The target was a TPM domain-containing protein.

Target sequence: MNMNRLIKHLWSHSRKVEKCFSKEDLAAITNAIRDSEAQHSGQICFAVEGALDTLALLKDLSPRDRAIEVFTNLRVWDTEHNNGVLIYILLADHAVEIIADRGIHSNADASAWDVICHEIESKFALNEYQAGILSGIEMVSQLLQSQFPGKSSSDNEIPDTPVLMN

Starting minibinder sequence: SLSEDEREFLRALFAAGEDARERLAIFRDYSRRQGIEAPPYDTDEEFERYRVAARDLVAVLREWVARNQ

This is the structural model for those sequences.
């Protein structure tokens, strides 16, 4: 059990998401996702969670394992070409996770996803939450353009609006 | 394997009983000692959210301690 993690999650509960992302920020993120989908046929989902629930914390659920749960729960896997990508943020842990579906070539070298996560994290460390996510979306979009060029023939497989959790 | 700081924190937290303001004060003091930023709760809404979250956390910590005696 990690007491400091429990305490950080206590303070991040419910209201921190709204403090990090204004309505204006969320609209800009929605527009960035929608605009990127004119250039690739992949699907980008953005989800942000303030804090884990208490049972998850006692089980020491990692940000990555939580991101996999969220990917499943939001049905990011439910695309024709298995080309959904989740950008997941757990604010209490300052964690950024990217989960890419089976149709996206995950090279044996996962450094491309790590570079994107580190870029987002560097902006978050400066309290630049919107700028970090916009950079992340652009970088993910470039990867999707290389593997799924052209715009999607199937609109709205995954909603473009950010998913706010807690 | 709890540290002595963690044990002292839990003893204080459990001794506070159901006193929401005392609980939150204990959480804030521990946070300060650990270098964890604890935001203010300047509105009734903010206080109520932290009160509920702290209540739920204390209940789970009591259960965890009871299982690991």
């Amino acid at each position: 059990m990690n007491m400091n993690r429990l305490i950080k999650h206590l303070w991040s509960h419910s209201r921190k998401v709204e403090k990090c992302f204004s309505k204006e920020d969320l609209a800009a993120i929605t527009n960035a996702i929608r605009d990127s989908e004119a250039q690739h046929s992949g699907q980008i989902c953005f989800a942000v969670e303030g804090a884990l629930d208490t049972l998850a914390l006692l089980k020491d659920l990692s940000p990555r394992d939580r991101a996999i749960e969220v990917f499943t729960n939001l049905r990011v896997w439910d695309t024709e070409h298995n080309n959904g990508v989740l950008i997941y943020i757990l604010l209490a842990d300052h964690a950024v996770e990217i989960i890419a579906d089976r149709g996206i070539h995950s090279n044996a070298d996962a450094s491309a996803w790590d570079v994107i996560c580190h870029e987002i994290e560097s902006k978050f460390a400066l309290n630049e939450y919107q700028a970090g996510i916009l950079s992340g979306i652009e970088m993910v979009s470039q990867l999707l353009q290389s593997q799924f060029p052209g715009k999607s023939s199937s609109d709205n497989e995954i909603p473009d609006t950010p998913v706010l959790m807690n | 394997s709890l540290s002595e700081d963690e044990r002292e924190f839990l003893r204080a937290l459990f001794a506070a009983g159901e006193d929401a303001r005392e609980r939150l004060a204990i959480f804030r003091d521990y946070s300060r000692r650990q270098g964890i930023e604890a935001p203010p709760y300047d509105t009734d809404e903010e206080f109520e959210r932290y009160r509920v979250a702290a209540r739920d956390l204390v209940a789970v910590l009591r259960e965890w301690v009871a299982r690991n005696q």

All structures and outcomes were computed predictions, and none was measured in an assay.

## Trial 1: positions 27, 34 and 61

The binder received tyrosine in place of Phe27, histidine in place of Gln34 and tryptophan in place of Leu61. Phe27 had contacted target Ile7, Leu10 and Trp11, Gln34 had hydrogen-bonded to target Asn4, and Leu61 had touched target Met1. The predicted effect on binding was neutral, so the starting design remained the current lead. Tyr27 kept the same partners, His34 lost the hydrogen bond, and Trp61 shifted to target Met3 and Leu6. A new hydrogen bond from binder Tyr30 to target Asn4 may have compensated.

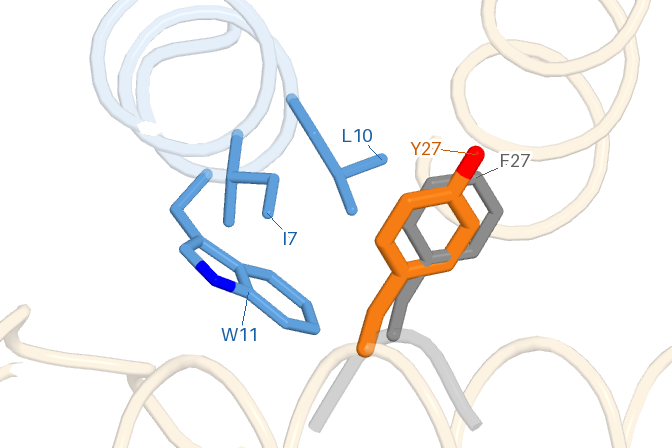
Tyrosine (orange) in place of binder Phe27 (gray), with target Ile7, Leu10 and Trp11 (blue). The close-ups each come from a single predicted structure, whose polar contacts are dashed; some don't hold up in repeat predictions, and the text doesn't count them.

## Trial 2: positions 6 and 36

Aspartate was tried in place of Glu6, which touched target Met3, and tryptophan in place of Ile36, a loop residue against target Asn4, Ile7 and Lys8. Predicted affinity stood level with that of the current lead, and neither substitution was kept. Trp36 reached target Trp11 and hydrogen-bonded to target Asn4, possibly offsetting the loss of the bond from binder Gln34.

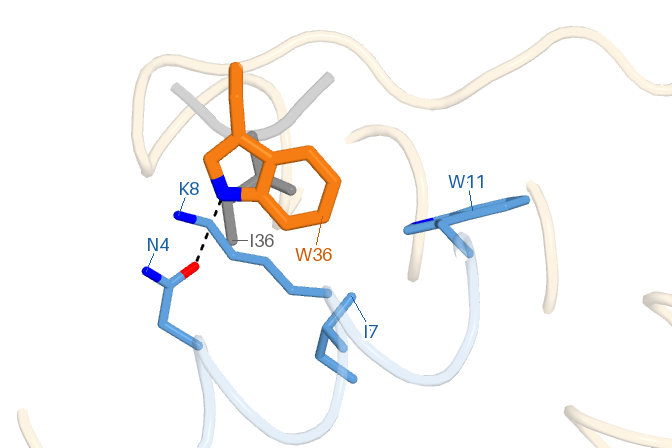
Tryptophan in place of Ile36, with target Asn4, Ile7, Lys8 and Trp11.

## Trial 3: positions 2, 30 and 57

This variant carried alanine in place of Leu2, arginine in place of Tyr30 and phenylalanine in place of Leu57. Leu2 had no lasting target contact, Tyr30 covered target Met3 and Ile7, and Leu57 met target Leu6. Together the substitutions were predicted to impair binding severely and were discarded. The variant could not be placed reliably on the target. One plausible cause was the charge of Arg30 where a ring had covered nonpolar side chains.

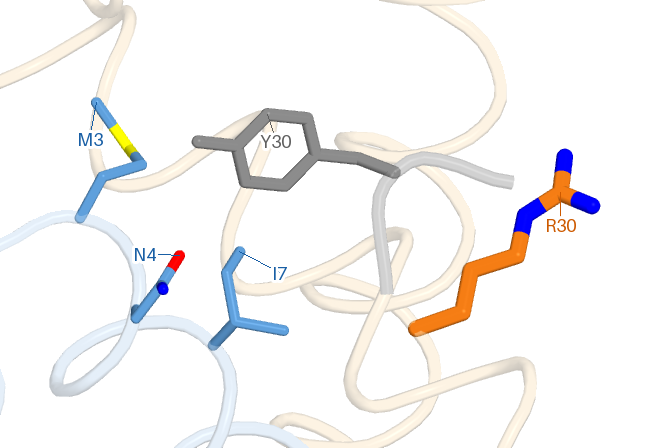
Arginine in place of Tyr30, overlaid on the earlier design's pose, with target Met3, Asn4 and Ile7.

## Trial 4: positions 46 and 57

Binder helix 3 received aspartate in place of Glu46, which formed a salt bridge with target Lys19, and phenylalanine in place of Leu57, beside target Leu6. The computed effect on binding was neutral, leaving the current lead unchanged. Asp46 paired with target Arg15 instead, while Phe57 added target His9, Leu10, Thr54 and Leu57. The site evidently had room for a ring, making Phe57 an unlikely sole cause of the previous result.

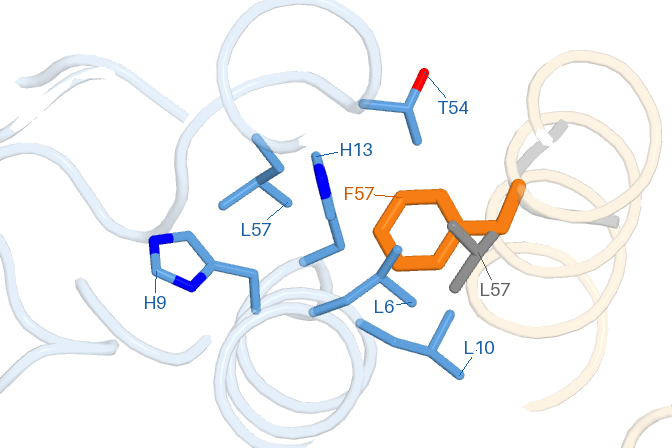
Phenylalanine in place of binder Leu57, with target Leu6, His9, Leu10 and Thr54.

## Trial 5: positions 9 and 27

Tryptophan went in place of Phe9, which lay against target Met3 and Ile7, and valine in place of Phe27, against target Ile7, Leu10 and Trp11. The pair was predicted to make the binder neither tighter nor looser and was not retained. Trp9 kept its partners, whereas Val27 no longer reached target Leu10. A new salt bridge between binder Glu46 and target Arg15 may have balanced the thinner packing.

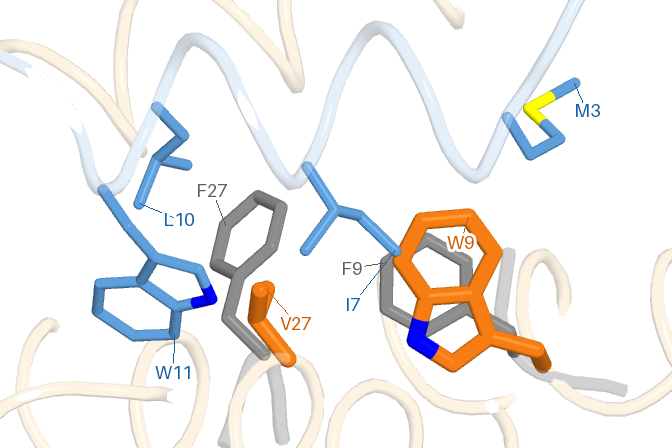
Valine in place of Phe27 and tryptophan in place of Phe9, with target Met3, Ile7, Leu10 and Trp11.

## Trial 6: positions 10 and 36

Asparagine was put in place of both binder Leu10, which touched target Met3, and binder Ile36, which touched target Asn4, Ile7 and Lys8. The predicted effect on binding, judged against the current lead, was a large reduction, and the variant was dropped. Asn10 only grazed its partner, Asn36 held no persistent contact, and binder Gln34 lost its hydrogen bond. Small polar amides probably suited these largely nonpolar contacts poorly, although their separate effects were not resolved.

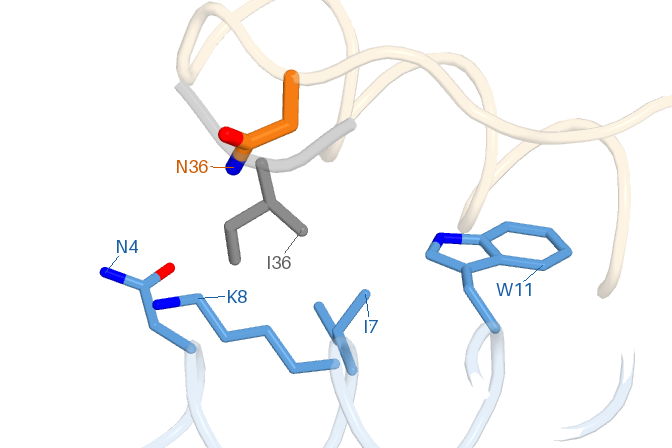
Asparagine in place of Ile36, with target Asn4, Ile7, Lys8 and Trp11.

## Trial 7: positions 28 and 57

The binder received isoleucine in place of Arg28, which rested on target Trp11, and tyrosine in place of Leu57, next to target Leu6. Predicted affinity stood above that of the current lead, which this variant replaced. Ile28 stayed on the tryptophan. Tyr57 contacted target Leu6, His9, Leu10, Thr54 and Leu57 and hydrogen-bonded to the backbone of that histidine. This bond, unavailable to phenylalanine, may have helped, but a contribution from Ile28 could not be excluded.

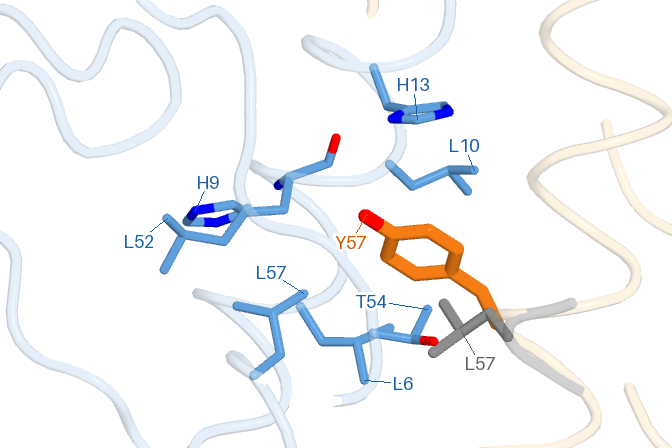
Tyrosine in place of binder Leu57, with target Leu6, His9, Leu10 and Thr54.

## Trial 8: positions 21 and 41

Glutamate was tried in place of Arg21, which had no stable target contact, and isoleucine in place of Tyr41, a loop residue that touched target Trp11 and hydrogen-bonded to target Ser14. In this binder, the pair had no appreciable effect on modelled binding and was not kept. Neither new residue engaged the target, suggesting that the contacts of Tyr41 were dispensable.

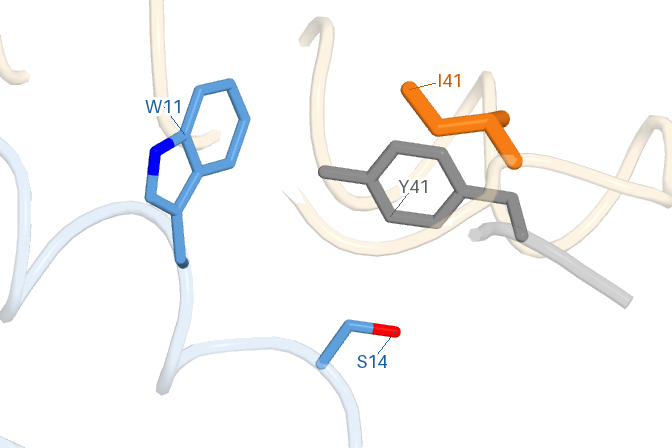
Isoleucine in place of Tyr41, with target Trp11 and Ser14.

## Trial 9: positions 28 and 57

Phenylalanine went in place of Ile28, on target Trp11, and glutamate in place of Tyr57, in the site around target Leu6, His9 and Leu10. The predicted effect on binding was negative, so the current lead stayed. Phe28 still met target Trp11, but binder Leu24 no longer did. Glu57 lost target His9 and Leu57, along with the backbone hydrogen bond. A carboxylate among leucines was probably unfavorable, and Phe28 may also have crowded its neighbor.

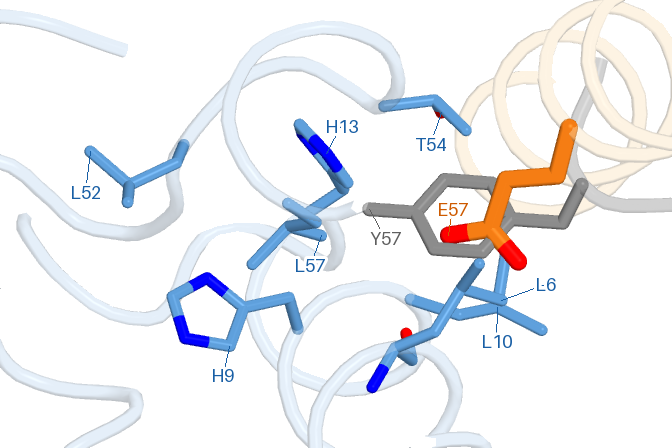
Glutamate in place of Tyr57, with target Leu6, His9, Leu10 and Thr54.

## Trial 10: positions 10 and 60

This variant had isoleucine in place of both binder Leu10, against target Met3, and binder Val60, against target Thr54 and Leu58. It was expected to bind neither more tightly nor more loosely than the current lead and was set aside. Ile10 kept target Met3, while Ile60 kept only target Thr54. These conservative substitutions apparently preserved enough nonpolar packing.

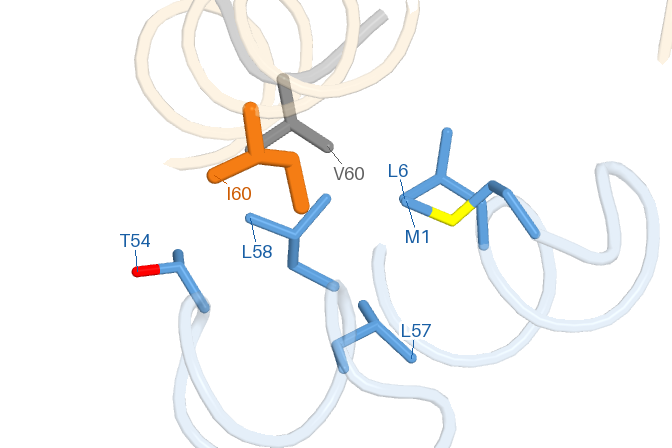
Isoleucine in place of Val60, with target residues including Thr54 and Leu58.

## Trial 11: positions 9, 50 and 57

The binder received leucine in place of Phe9, phenylalanine in place of Tyr50 and leucine in place of Tyr57. Phe9 had touched target Met3 and Ile7, Tyr50 target Leu10 and Trp11, and Tyr57 the site around target His9. The predicted effect on binding was an improvement, and this variant became the current lead. Leu9 kept only target Met3, Phe50 kept both partners, and binder Leu57 met target Leu6 and Leu10. The reduced contacts did not explain the gain, though removing hydroxyls from nonpolar surroundings might have helped. The hydrogen bond from Tyr57 was evidently not essential.

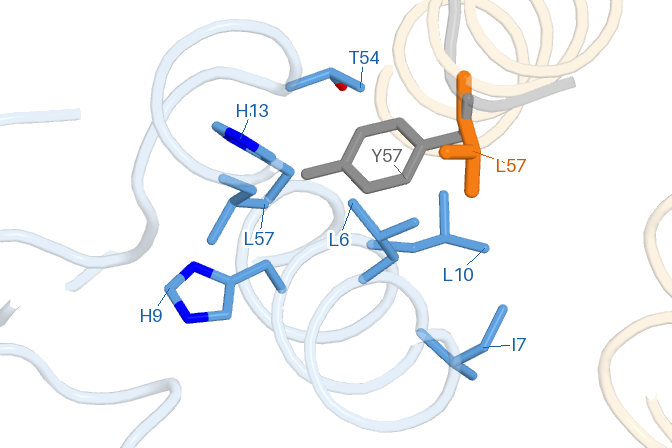
Leucine in place of Tyr57, with target Leu6, His9, Leu10 and Thr54.

## Trial 12: positions 6 and 38

Aspartate was put in place of Glu6, beside target Met3, and proline in place of Ala38, a loop residue on target Trp11. Computed affinity stood far below that of the current lead, and both were discarded. Each kept its partner, but hydrogen bonds from binder Gln34 to target Asn4 and from binder Arg49 to the backbone of target His13 disappeared. Since Asp6 had been tolerated in trial 2, albeit in another background, proline's constraint on the loop was the likelier cause.

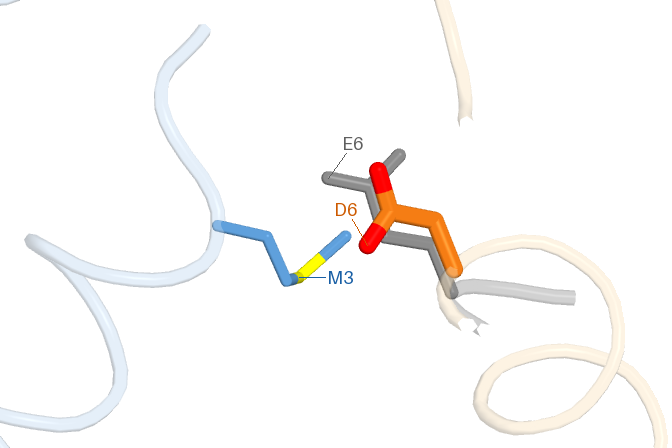
Aspartate in place of Glu6, with target Met3.

## Trial 13: positions 31 and 60

Methionine went in place of Ser31, which hydrogen-bonded to target Trp11 from helix 2, and tyrosine in place of Val60, against target Thr54 and Leu58. When introduced together, they greatly impaired predicted binding and were not kept. Met31 touched target Ile7 and Trp11 without the hydrogen bond, and binder Phe27 lost that tryptophan. Tyr60 lay against target Met1 and Leu58. Either larger side chain may have disturbed a close fit.

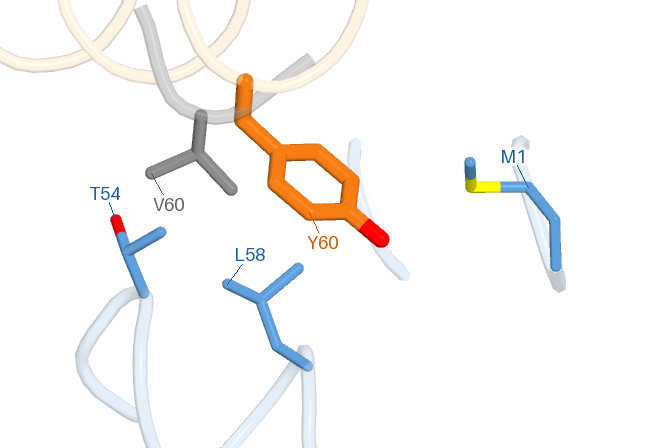
Tyrosine in place of Val60, with target Met1, Thr54 and Leu58.

## Trial 14: positions 39 and 45

Tyrosine was tried in place of both Pro39, a loop residue touching target Trp11 and Arg15, and binder Glu45, which formed a salt bridge with target Lys16. The modelled effect on binding was negative, and the current lead was retained. Both tyrosines kept the same neighbors, but Tyr45 could not pair with the lysine's charge. That loss, or a more flexible loop, could account for the decline.

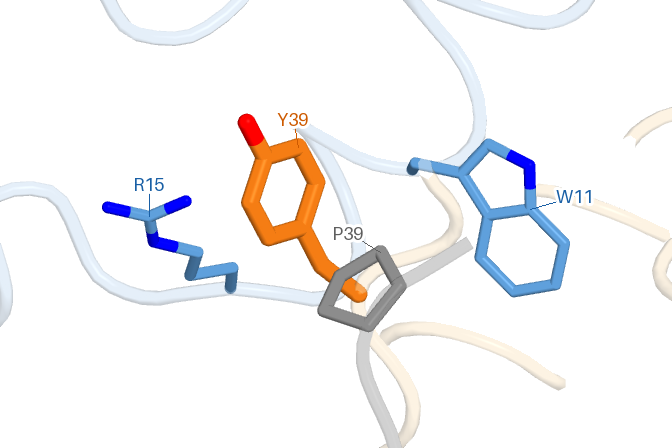
Tyrosine in place of Pro39, with target Trp11 and Arg15.

## Trial 15: positions 24 and 61

This variant carried isoleucine in place of Leu24, on target Trp11, and phenylalanine in place of Leu61, on target Met1. It was predicted to be a far looser binder than the current lead and was dropped. Ile24 scarcely reached the tryptophan. Phe61 spread onto target Met3 and Leu6, while binder Leu9 and Tyr30 lost target Met3. Because a larger ring at 61 had been tolerated in trial 1, poorer packing at 24 seemed the likelier cause, though it was not isolated.

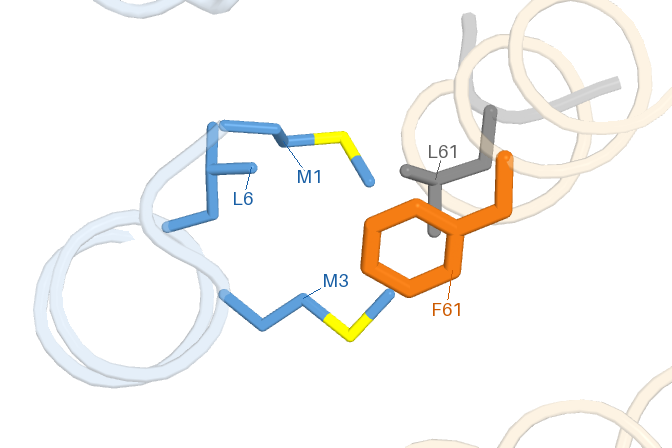
Phenylalanine in place of Leu61, with target Met1, Met3 and Leu6.

## Trial 16: positions 9 and 36

The binder received arginine in place of Leu9, against target Met3, and valine in place of Ile36, against target Asn4, Ile7 and Lys8. Judged against the current lead, the predicted effect on binding was a large reduction, and neither was retained. No dependable binding arrangement emerged. A charge beside the methionine, a shorter loop side chain, or both may have been responsible.

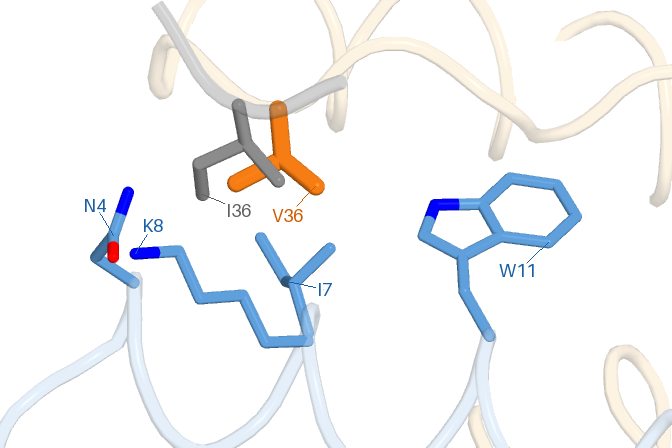
Valine in place of Ile36, with target Asn4, Ile7, Lys8 and Trp11.

## Trial 17: positions 28 and 60

Arginine went in place of Ile28, on target Trp11, and glycine in place of Val60, against target Thr54 and Leu58. Predicted affinity stood above that of the current lead, and both substitutions were carried forward. Arg28 kept the tryptophan contact, Gly60 only brushed its partners, and binder Leu61 lost target Met1. The contacts did not explain the gain, although less bulk at 60 may have let helix 3 settle more favorably.

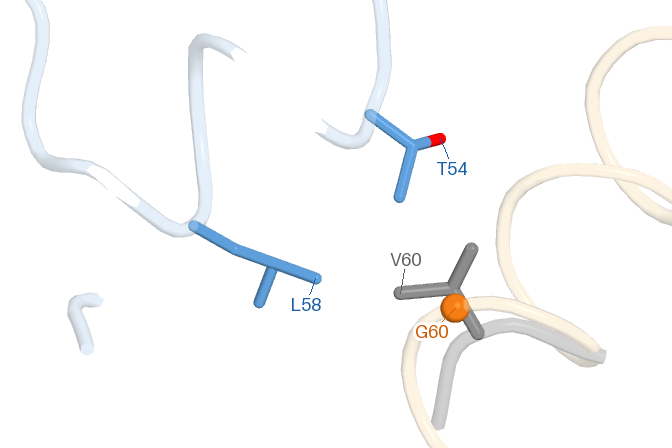
Glycine in place of Val60, with target Thr54 and Leu58.

## Trial 18: positions 31, 45 and 49

Valine was put in place of Ser31, glutamine in place of Glu45 and threonine in place of Arg49. The original residues had made, respectively, a hydrogen bond to target Trp11, a salt bridge with target Lys16 and a hydrogen bond to the backbone of target His13. The predicted effect on binding was strongly negative, so the current lead stayed. All those interactions vanished, as did the salt bridge from binder Glu46 to target Lys19. Packing of Val31 against target Ile7 and Trp11 apparently could not replace them.

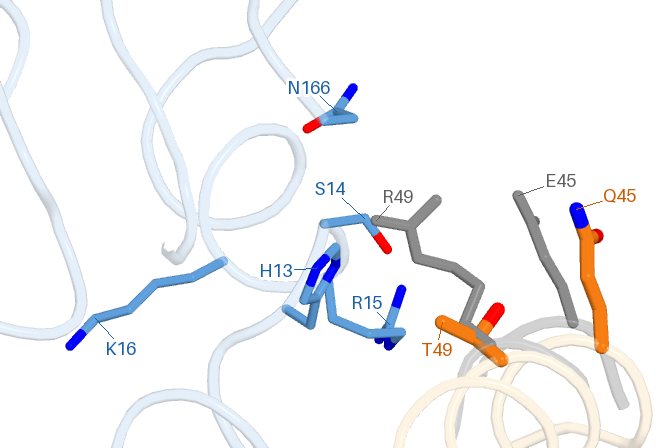
Threonine in place of Arg49 and glutamine in place of Glu45, with target His13, Ser14, Arg15 and Lys16.

## Overall best design and target preferences

The variant from trial 17 ranked highest, with predicted binding far better than that of the starting design. It differed by leucine in place of Phe9, phenylalanine in place of Tyr50 and glycine in place of Val60.

Final sequence: SLSEDERELLRALFAAGEDARERLAIFRDYSRRQGIEAPPYDTDEEFERFRVAARDLVAGLREWVARNQ

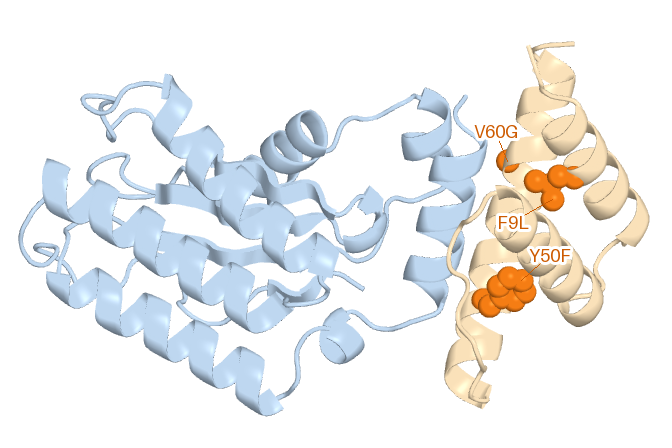
The final complex, with the target in pale blue, the binder in pale orange and side chains that differ from the start as orange spheres.

The predictions favored close nonpolar packing along the target's N-terminal helix. Binder Leu9, Leu10 and Tyr30 covered target Met3, binder Phe27 and Ile36 met target Ile7, and binder Phe50 and Leu57 met target Leu10. Target Trp11 was surrounded by binder Leu24, Phe27, Arg28, Ala38, Pro39 and Phe50, with the small Ser31 supplying a hydrogen bond. At the polar edge, the favored design had acidic residues at 45 and 46 facing target Lys16 and Lys19, and arginine at 49 reaching the backbone of target His13. Position 57 accepted leucine or an aromatic ring, and position 60 needed no side chain.

Because substitutions were always combined, the cautions remain inferences. The predictions favored avoiding charge at binder positions 9, 30 and 57, small polar residues at 10 and 36, isoleucine at 24, proline at 38, tyrosine at 39 or 60, and any substitution that removed the polar interactions at 31, 45 and 49.